The target was the bacterial flagellar protein FliS.

Target sequence: MKTSQAIMAFSQSEKVKTSLICASQSLELLAGMPFTEKEGAQKVIRMNIEMMRQEIQLARNLTGDELWDEIEKNISRAVVMIDSGVAPEAVVHLTQALSQVTSIGHRSMTVLKEEGLL

Starting nanobody, numbered sequentially along its chain: ELQLVESGGGLVQAGGSLTVSCAASGFTFGTFYMGWSRQAPGKERELVAAIYSSGLIIYADTVKGRFTISRDNAKNTLYLQMNSLKPEDTAMYYCAKWVLRGGRLYDYWGQGTQVTVSG

Co-folded model of the target and the binder:
Amino acid sequence: MKTSQAIMAFSQSEKVKTSLICASQSLELLAGMPFTEKEGAQKVIRMNIEMMRQEIQLARNLTGDELWDEIEKNISRAVVMIDSGVAPEAVVHLTQALSQVTSIGHRSMTVLKEEGLL
Amino acid sequence: ELQLVESGGGLVQAGGSLTVSCAASGFTFGTFYMGWSRQAPGKERELVAAIYSSGLIIYADTVKGRFTISRDNAKNTLYLQMNSLKPEDTAMYYCAKWVLRGGRLYDYWGQGTQVTVSG
């Protein structure tokens, strides 16, 4: 992994981790909301997920790491669950994605530490 | 300082059962979730099972119905009961705790316990 790729992988992994936490916690709140509030909340959650997918695509393009493709698949599975009205099931897939993103973050951090940048 | 120590790994025949445990000690704030991950040689570490602070339990599809995660808060211990074990379950099993503090997520890992499934 080149230093420039490690910098981008670390930056993107931190951004996507934050988005995954927000989405997961928001979906747990959604599950407990009255019906009249769910539609609006789901729209906001979906917008945030779509913004995260753009960061995932950018990370894939900048680093070439195929693990971002697997992360995207988990996001897609989560979206299917949200759109199907089974929001708690989506958290399963977001948790898998979070684990994968964290793995990228750790590998990139190791490279940066070895090069004296951290 | 948070410390996580896994135990209970070993060699087991295919179709058998094994329980691994994880003892946690030290300071801990704002647990987001705890769980088990595994890593086979030459592969990426993969999530196996997790318990969120909310009580939500999740499993990887590859272990659903065979593995059971549980915790004993009084003993500060996390368990993974593994039944109907297969050779493809052979891996180093790591306990992990994810802590949300000050808007940042911190992940803490144990050293792992080896599970080997023969046959």

Every structure and binding outcome here was computed, and nothing was measured.

The first variant combined F32V, L56P and D107N, and predicted affinity decreased sharply. In the starting binder, Phe32 lay against the target's Ile21 and Gln25, Leu56 touched its Val91, and Asp107 hydrogen-bonded to its His106. The variant could not be placed reliably on FliS, and no single substitution could be blamed.

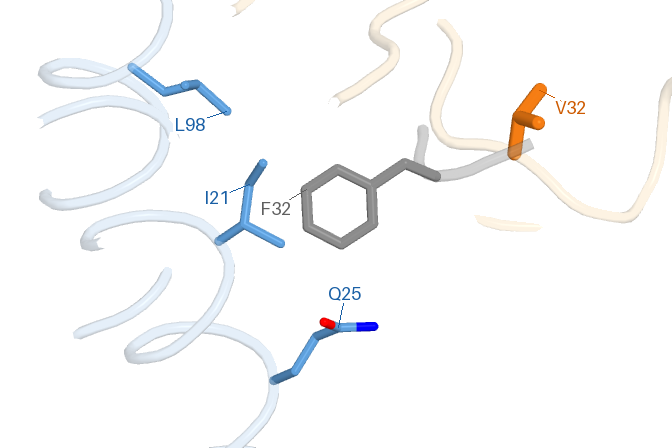
F32V overlaid on the parent's pose, with the old side chain in gray, the new one in orange, and target Ile21, Gln25 and Leu98 in blue. These views use one predicted model apiece and draw its polar contacts as dashes; the text counts only contacts that most of the models share.

Y33F increased predicted affinity over the starting design. This CDR1 tyrosine had rested on target Thr95, and phenylalanine kept that contact while also reaching target Leu98. Binder Leu100 settled against target Ile21 as well. Removing the hydroxyl probably suited the ring to a largely nonpolar patch. This variant became the parent, the design on which further substitutions were made.

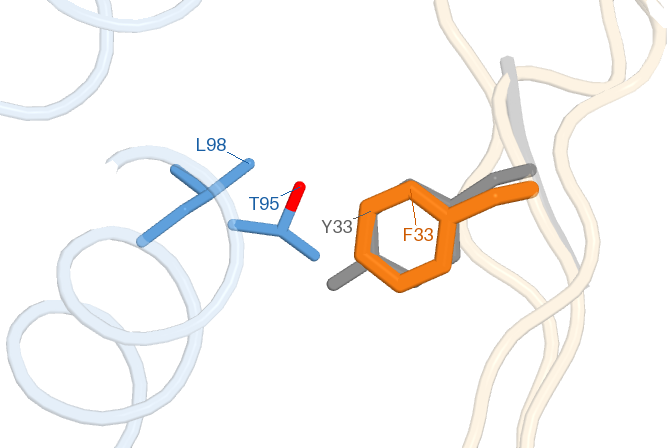
Y33F beside target Thr95 and Leu98.

With G30N, predicted affinity was essentially unchanged. Neither glycine nor asparagine at this CDR1 position made a lasting contact with FliS, so the added amide apparently had little to offer. The parent kept its glycine.

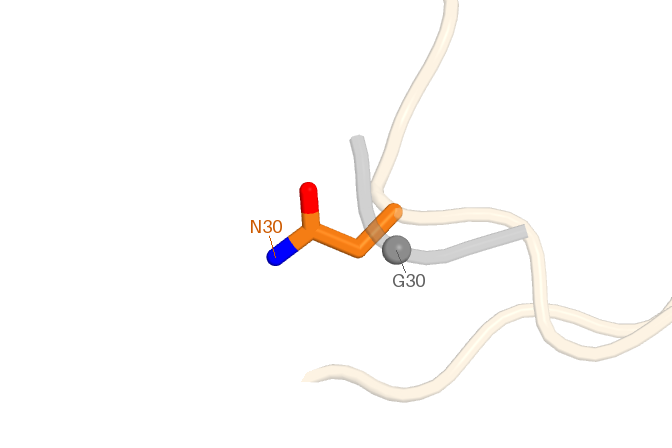
G30N, with no target residue near enough to draw.

Next came Y52R in CDR2, which gave a large increase in predicted affinity. The tyrosine had touched target Val91 and hydrogen-bonded to Thr95. Arginine did both, and added a hydrogen bond to target Ser24 and a salt bridge to Glu28. Its long, positively charged side chain seemed well matched to a site with an acid next to nonpolar surface. Elsewhere, binder Phe32 gained contact with target Leu98 and binder Ile58 with target Gln96, while binder Leu47 left target Thr95. This became the new parent.

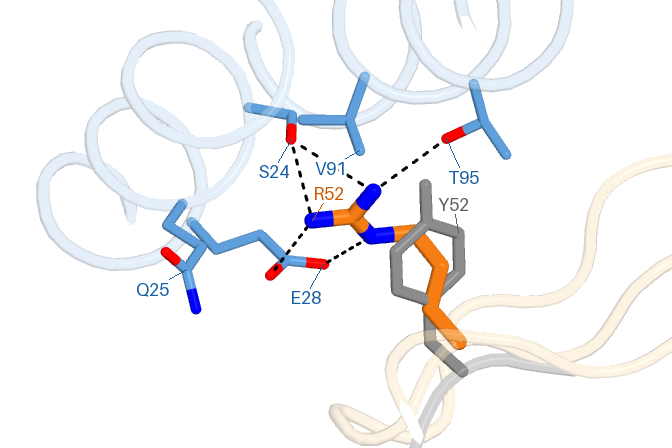
Y52R among target Ser24, Gln25, Glu28, Val91 and Thr95.

L56V left predicted affinity about where it was. Leucine in this CDR2 position had leaned on target Val91, whereas the shorter valine only grazed Glu28, Val91 and Val92. Binder Ser54 gained packing against target Glu28, which may have offset the loss. The substitution was not kept.

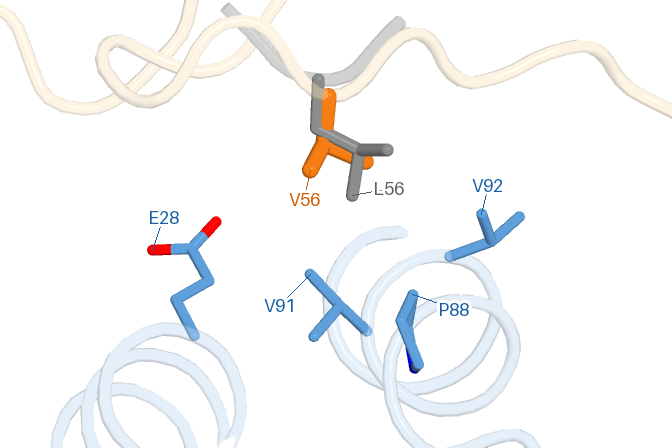
L56V near target Glu28, Pro88, Val91 and Val92.

Making F33N, S54H and W98H together decreased predicted affinity steeply. The parent had used Phe33 to cover target Thr95 and Leu98, Ser54 to hydrogen-bond to target Glu28, and Trp98 to meet target Ser99. No dependable binding arrangement emerged for the variant. Trading large aromatic side chains for smaller polar ones was a plausible cause, though the effects could not be separated.

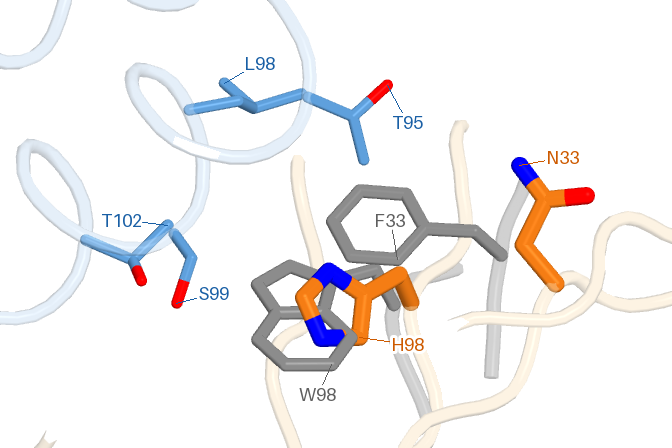
F33N and W98H overlaid on the parent's pose, with target Thr95, Leu98, Ser99 and Thr102.

F32Y added a hydroxyl to a CDR1 ring, and predicted affinity decreased. Tyrosine touched the same target residues as phenylalanine: Ile21, Gln25 and Leu98. The losses lay elsewhere, in the salt bridge from binder Glu44 to target Arg107 and the hydrogen bond from binder Arg52 to target Ser24. Accommodating the hydroxyl may have shifted how the nanobody sat.

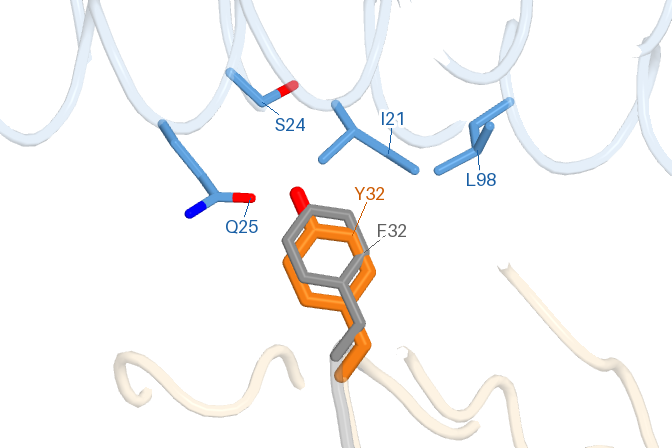
F32Y with target Ile21, Ser24, Gln25 and Leu98.

In CDR3, V99A caused a large decrease in predicted affinity. Neither residue touched FliS consistently, yet the binder's Leu47 lost its backbone hydrogen bond to target Gln96, its Ile58 lost contact with the same residue, and its Asp107 lost the hydrogen bond to target His106. The valine probably helped indirectly, by supporting the shape of the loop.

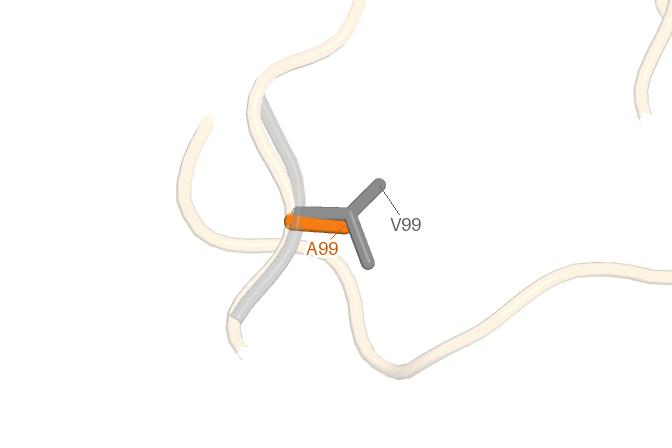
V99A, with no target residue within drawing range.

The combination of I58H, R104V and D107L strongly decreased predicted affinity. In the parent, Ile58 lay across target Val92, Thr95 and Gln96, Arg104 formed a salt bridge with target Glu14, and Asp107 hydrogen-bonded to target His106. The variant's placement was uncertain. It made a nonpolar position polar and the charged ones nonpolar, and any of these changes could have mattered.

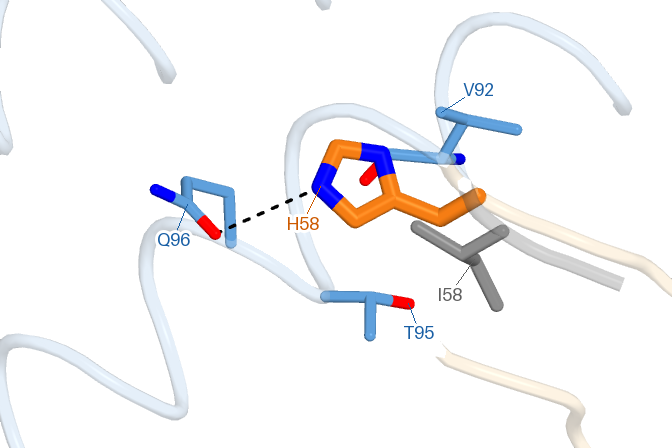
I58H beside target Val92, Thr95 and Gln96.

After R52Q, predicted affinity decreased greatly. Shorter and uncharged, glutamine merely brushed target Glu28, Val91 and Thr95, without arginine's salt bridge or hydrogen bonds. Binder Glu44 also parted from target Arg107, and binder Ile58 from target Gln96, although binder Leu47 regained target Thr95. Polarity alone seemed no replacement for arginine's reach and charge.

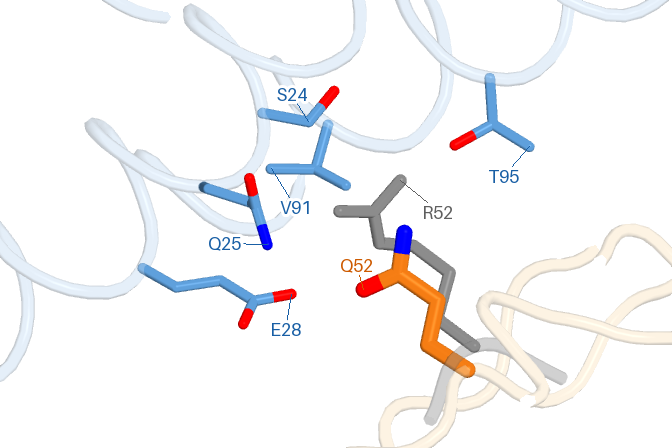
R52Q among target Ser24, Gln25, Glu28, Val91 and Thr95.

F33H exchanged one ring for another and brought a steep decrease in predicted affinity. Phenylalanine had sat against target Thr95 and Leu98, but with histidine there was no trustworthy model of the complex. Together with the earlier tyrosine comparison, this suggested that the patch preferred a ring without polar atoms.

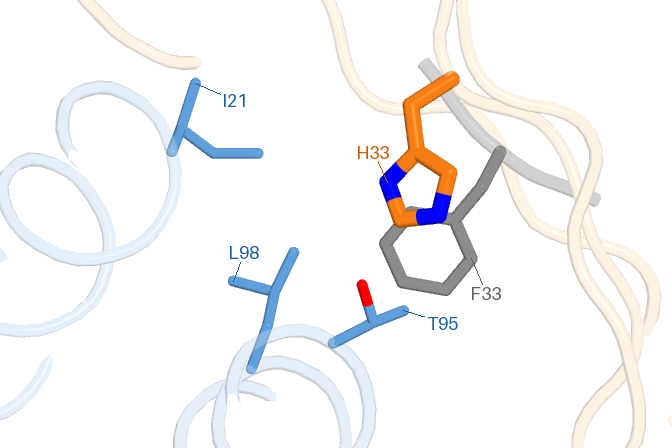
F33H near target Ile21, Thr95 and Leu98.

A variant carrying F32R, F33S and R52K showed a large decrease in predicted affinity. It gave up the rings that had covered target Ile21, Gln25, Thr95 and Leu98, and found no well-defined position on FliS. Keeping a positive charge at binder position 52 was not enough in this company, though lysine was never tested alone.

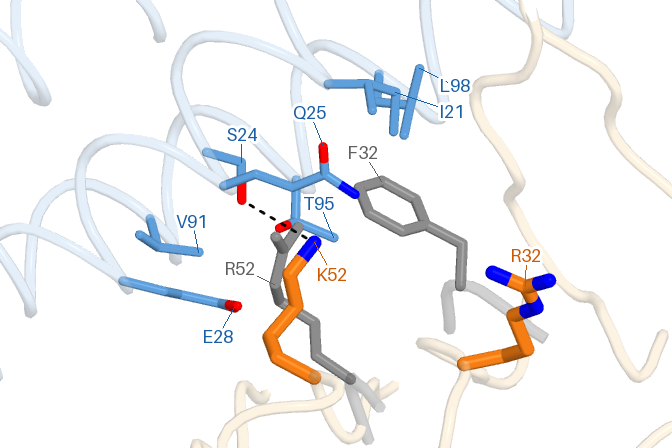
R52K and F32R with target residues including Ile21, Gln25, Glu28 and Leu98.

On its own, D107Q decreased predicted affinity sharply. The CDR3 aspartate had nestled against target His106 and hydrogen-bonded to it, while glutamine lay against target Thr102 instead. Binder Arg104 lost its salt bridge to target Glu14, and binder Ile58 and Trp98 lost their packing on target Gln96 and Ser99, respectively. The short acidic side chain may have anchored CDR3 in a way the longer, neutral amide could not.

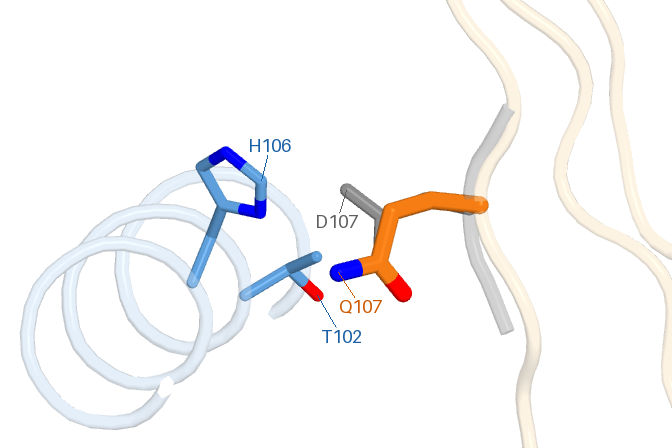
D107Q with target Thr102 and His106.

I58R, in CDR2, led to a large decrease in predicted affinity. Isoleucine had fitted against target Val92, Thr95 and Gln96, and the arginine variant could not be positioned with confidence. That stretch of helix probably favored a compact nonpolar side chain over a long charged one.

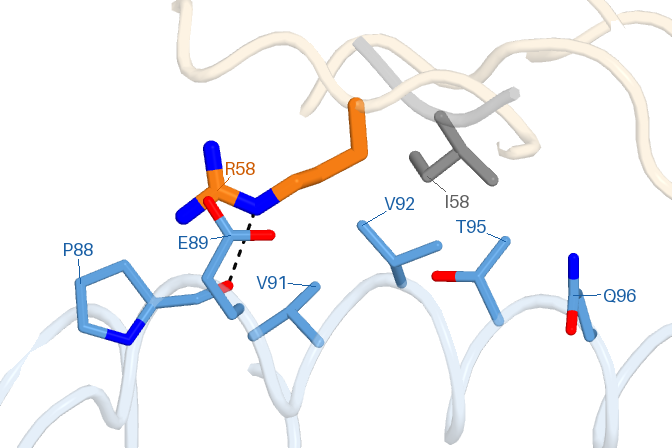
I58R with target residues including Val92, Thr95 and Gln96.

When F32Y, R52S and L56F were introduced together, predicted affinity decreased heavily. No reliable complex was available to show the new contacts. Serine was presumably too short to replace arginine's links to target Ser24, Glu28 and Thr95, and F32Y had already been unfavorable alone. The effect of a bulkier residue beside target Val91 remained unknown.

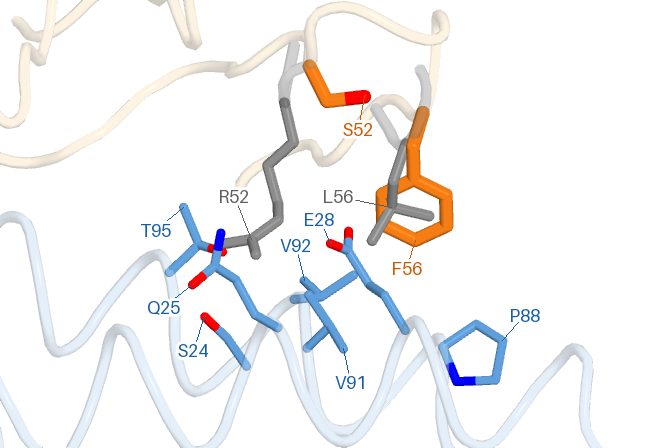
R52S and L56F overlaid on the parent's pose, with target residues including Ser24, Glu28, Val91 and Thr95.

F29D, F32L and L56I were introduced together, and predicted affinity increased. Binder position 29 had no persistent target contact before or after. Leu32 kept the phenylalanine's contact with target Gln25 but gave up Ile21 and Leu98. In CDR2, Ile56 held on to target Val91 and also reached Pro88, while binder Ser54 gained packing against target Glu28. A closer CDR2 fit was one possible explanation, but none of the substitutions was isolated. All three were carried into the new parent.

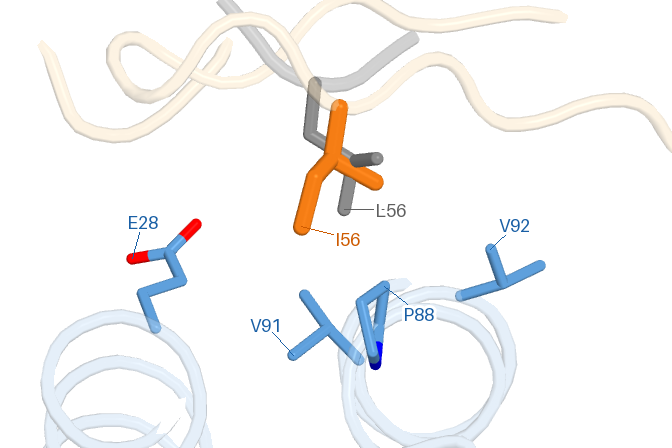
L56I near target Glu28, Pro88, Val91 and Val92.

Against that parent, I56R decreased predicted affinity. Arginine still touched target Pro88 and Val91 and added a salt bridge to Glu89. Binder Arg52 also gained a hydrogen bond to target Gln25, while binder Ser54 lost its packing on target Glu28. These contacts did not readily explain the decrease, a reminder that a new salt bridge need not be a net gain.

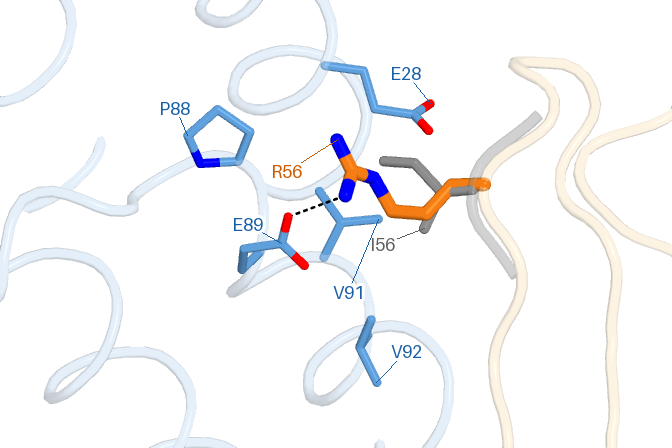
I56R with target Glu28, Pro88, Glu89, Val91 and Val92.

Changing CDR3 with W98S, L105W and D107Q produced a large decrease in predicted affinity. Binder Trp98 had touched target Ser99 and hydrogen-bonded to Thr102, and serine did neither. Binder Gln107 lost target His106 and only skimmed Thr102. The new Trp105 spread beyond leucine's target partners, Ile21 and Leu98, to Lys17 and Thr102. Hydrogen bonds appeared elsewhere, including from binder Tyr59 to target Gln96, but binder Leu47 lost its hold on that residue. Since D107Q had been costly in an earlier parent, the value of the larger residue at 105 stayed unclear.

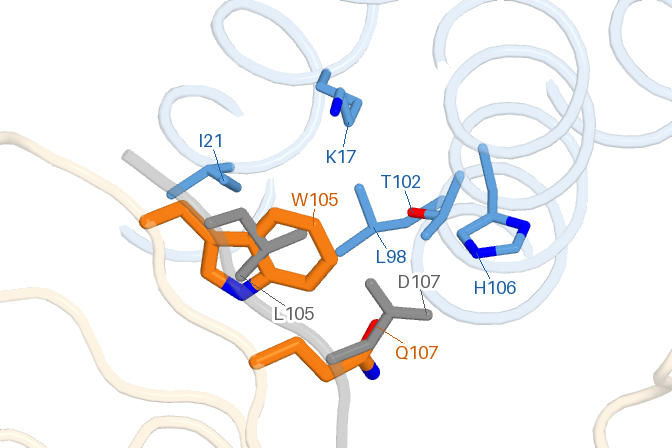
L105W and D107Q with target Lys17, Ile21, Leu98, Thr102 and His106.

With R52L, S54N and I56V, predicted affinity decreased steeply. Leucine could not form arginine's salt bridge or hydrogen bonds and scarcely reached target Val91 and Thr95. Asparagine lost serine's hydrogen bond to target Glu28, and valine traded target Pro88 and Val91 for a glancing contact with Val92. Binder Leu32 also left target Gln25. Losing Arg52 probably contributed, given the R52Q result, but CDR2 had loosened at every substituted position.

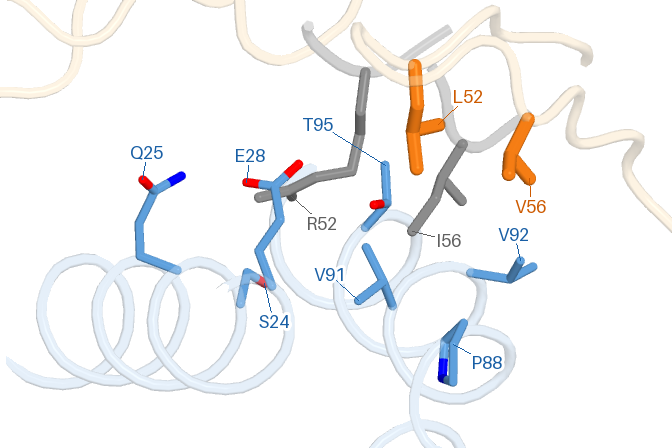
R52L and I56V with target residues including Glu28, Pro88, Val91, Val92 and Thr95.

The best design overall carried F29D, F32L, Y33F, Y52R and L56I. Its predicted affinity was far higher than that of the starting nanobody, and its interface was modelled with confidence.

Final sequence: ELQLVESGGGLVQAGGSLTVSCAASGFTDGTLFMGWSRQAPGKERELVAAIRSSGIIIYADTVKGRFTISRDNAKNTLYLQMNSLKPEDTAMYYCAKWVLRGGRLYDYWGQGTQVTVSG

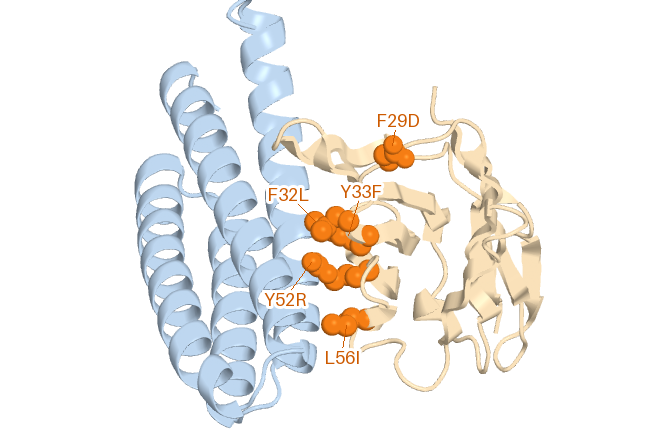
The whole final complex, with FliS in pale blue, the nanobody in pale orange, and side chains that differ from the start as orange spheres.

On this helical face of FliS, the predictions most clearly favored a binder with arginine at 52 to reach target Glu28, Ser24 and Thr95, and phenylalanine at 33 to cover target Thr95 and Leu98. They also favored nonpolar isoleucine at 58 against target Val92, Thr95 and Gln96, and a short acid at 107 facing target His106. Binder Val99 was worth keeping even without a steady contact of its own.

Aliphatic side chains suited binder position 56, near target Pro88 and Val91, and either phenylalanine or leucine served at 32, beside target Gln25. The rest of the modelled interface came from binder residues never changed alone: Glu44 and Arg104 paired with target Arg107 and Glu14, Ser54 hydrogen-bonded to target Glu28, and the binder's Leu47, Trp98, Leu100 and Leu105 supplied packing.

The changes to avoid in the binder, by these predictions, were polar rings at 32 or 33, arginine at 56 or 58, glutamine in place of the charged residues at 52 or 107, and trimming Val99 to alanine.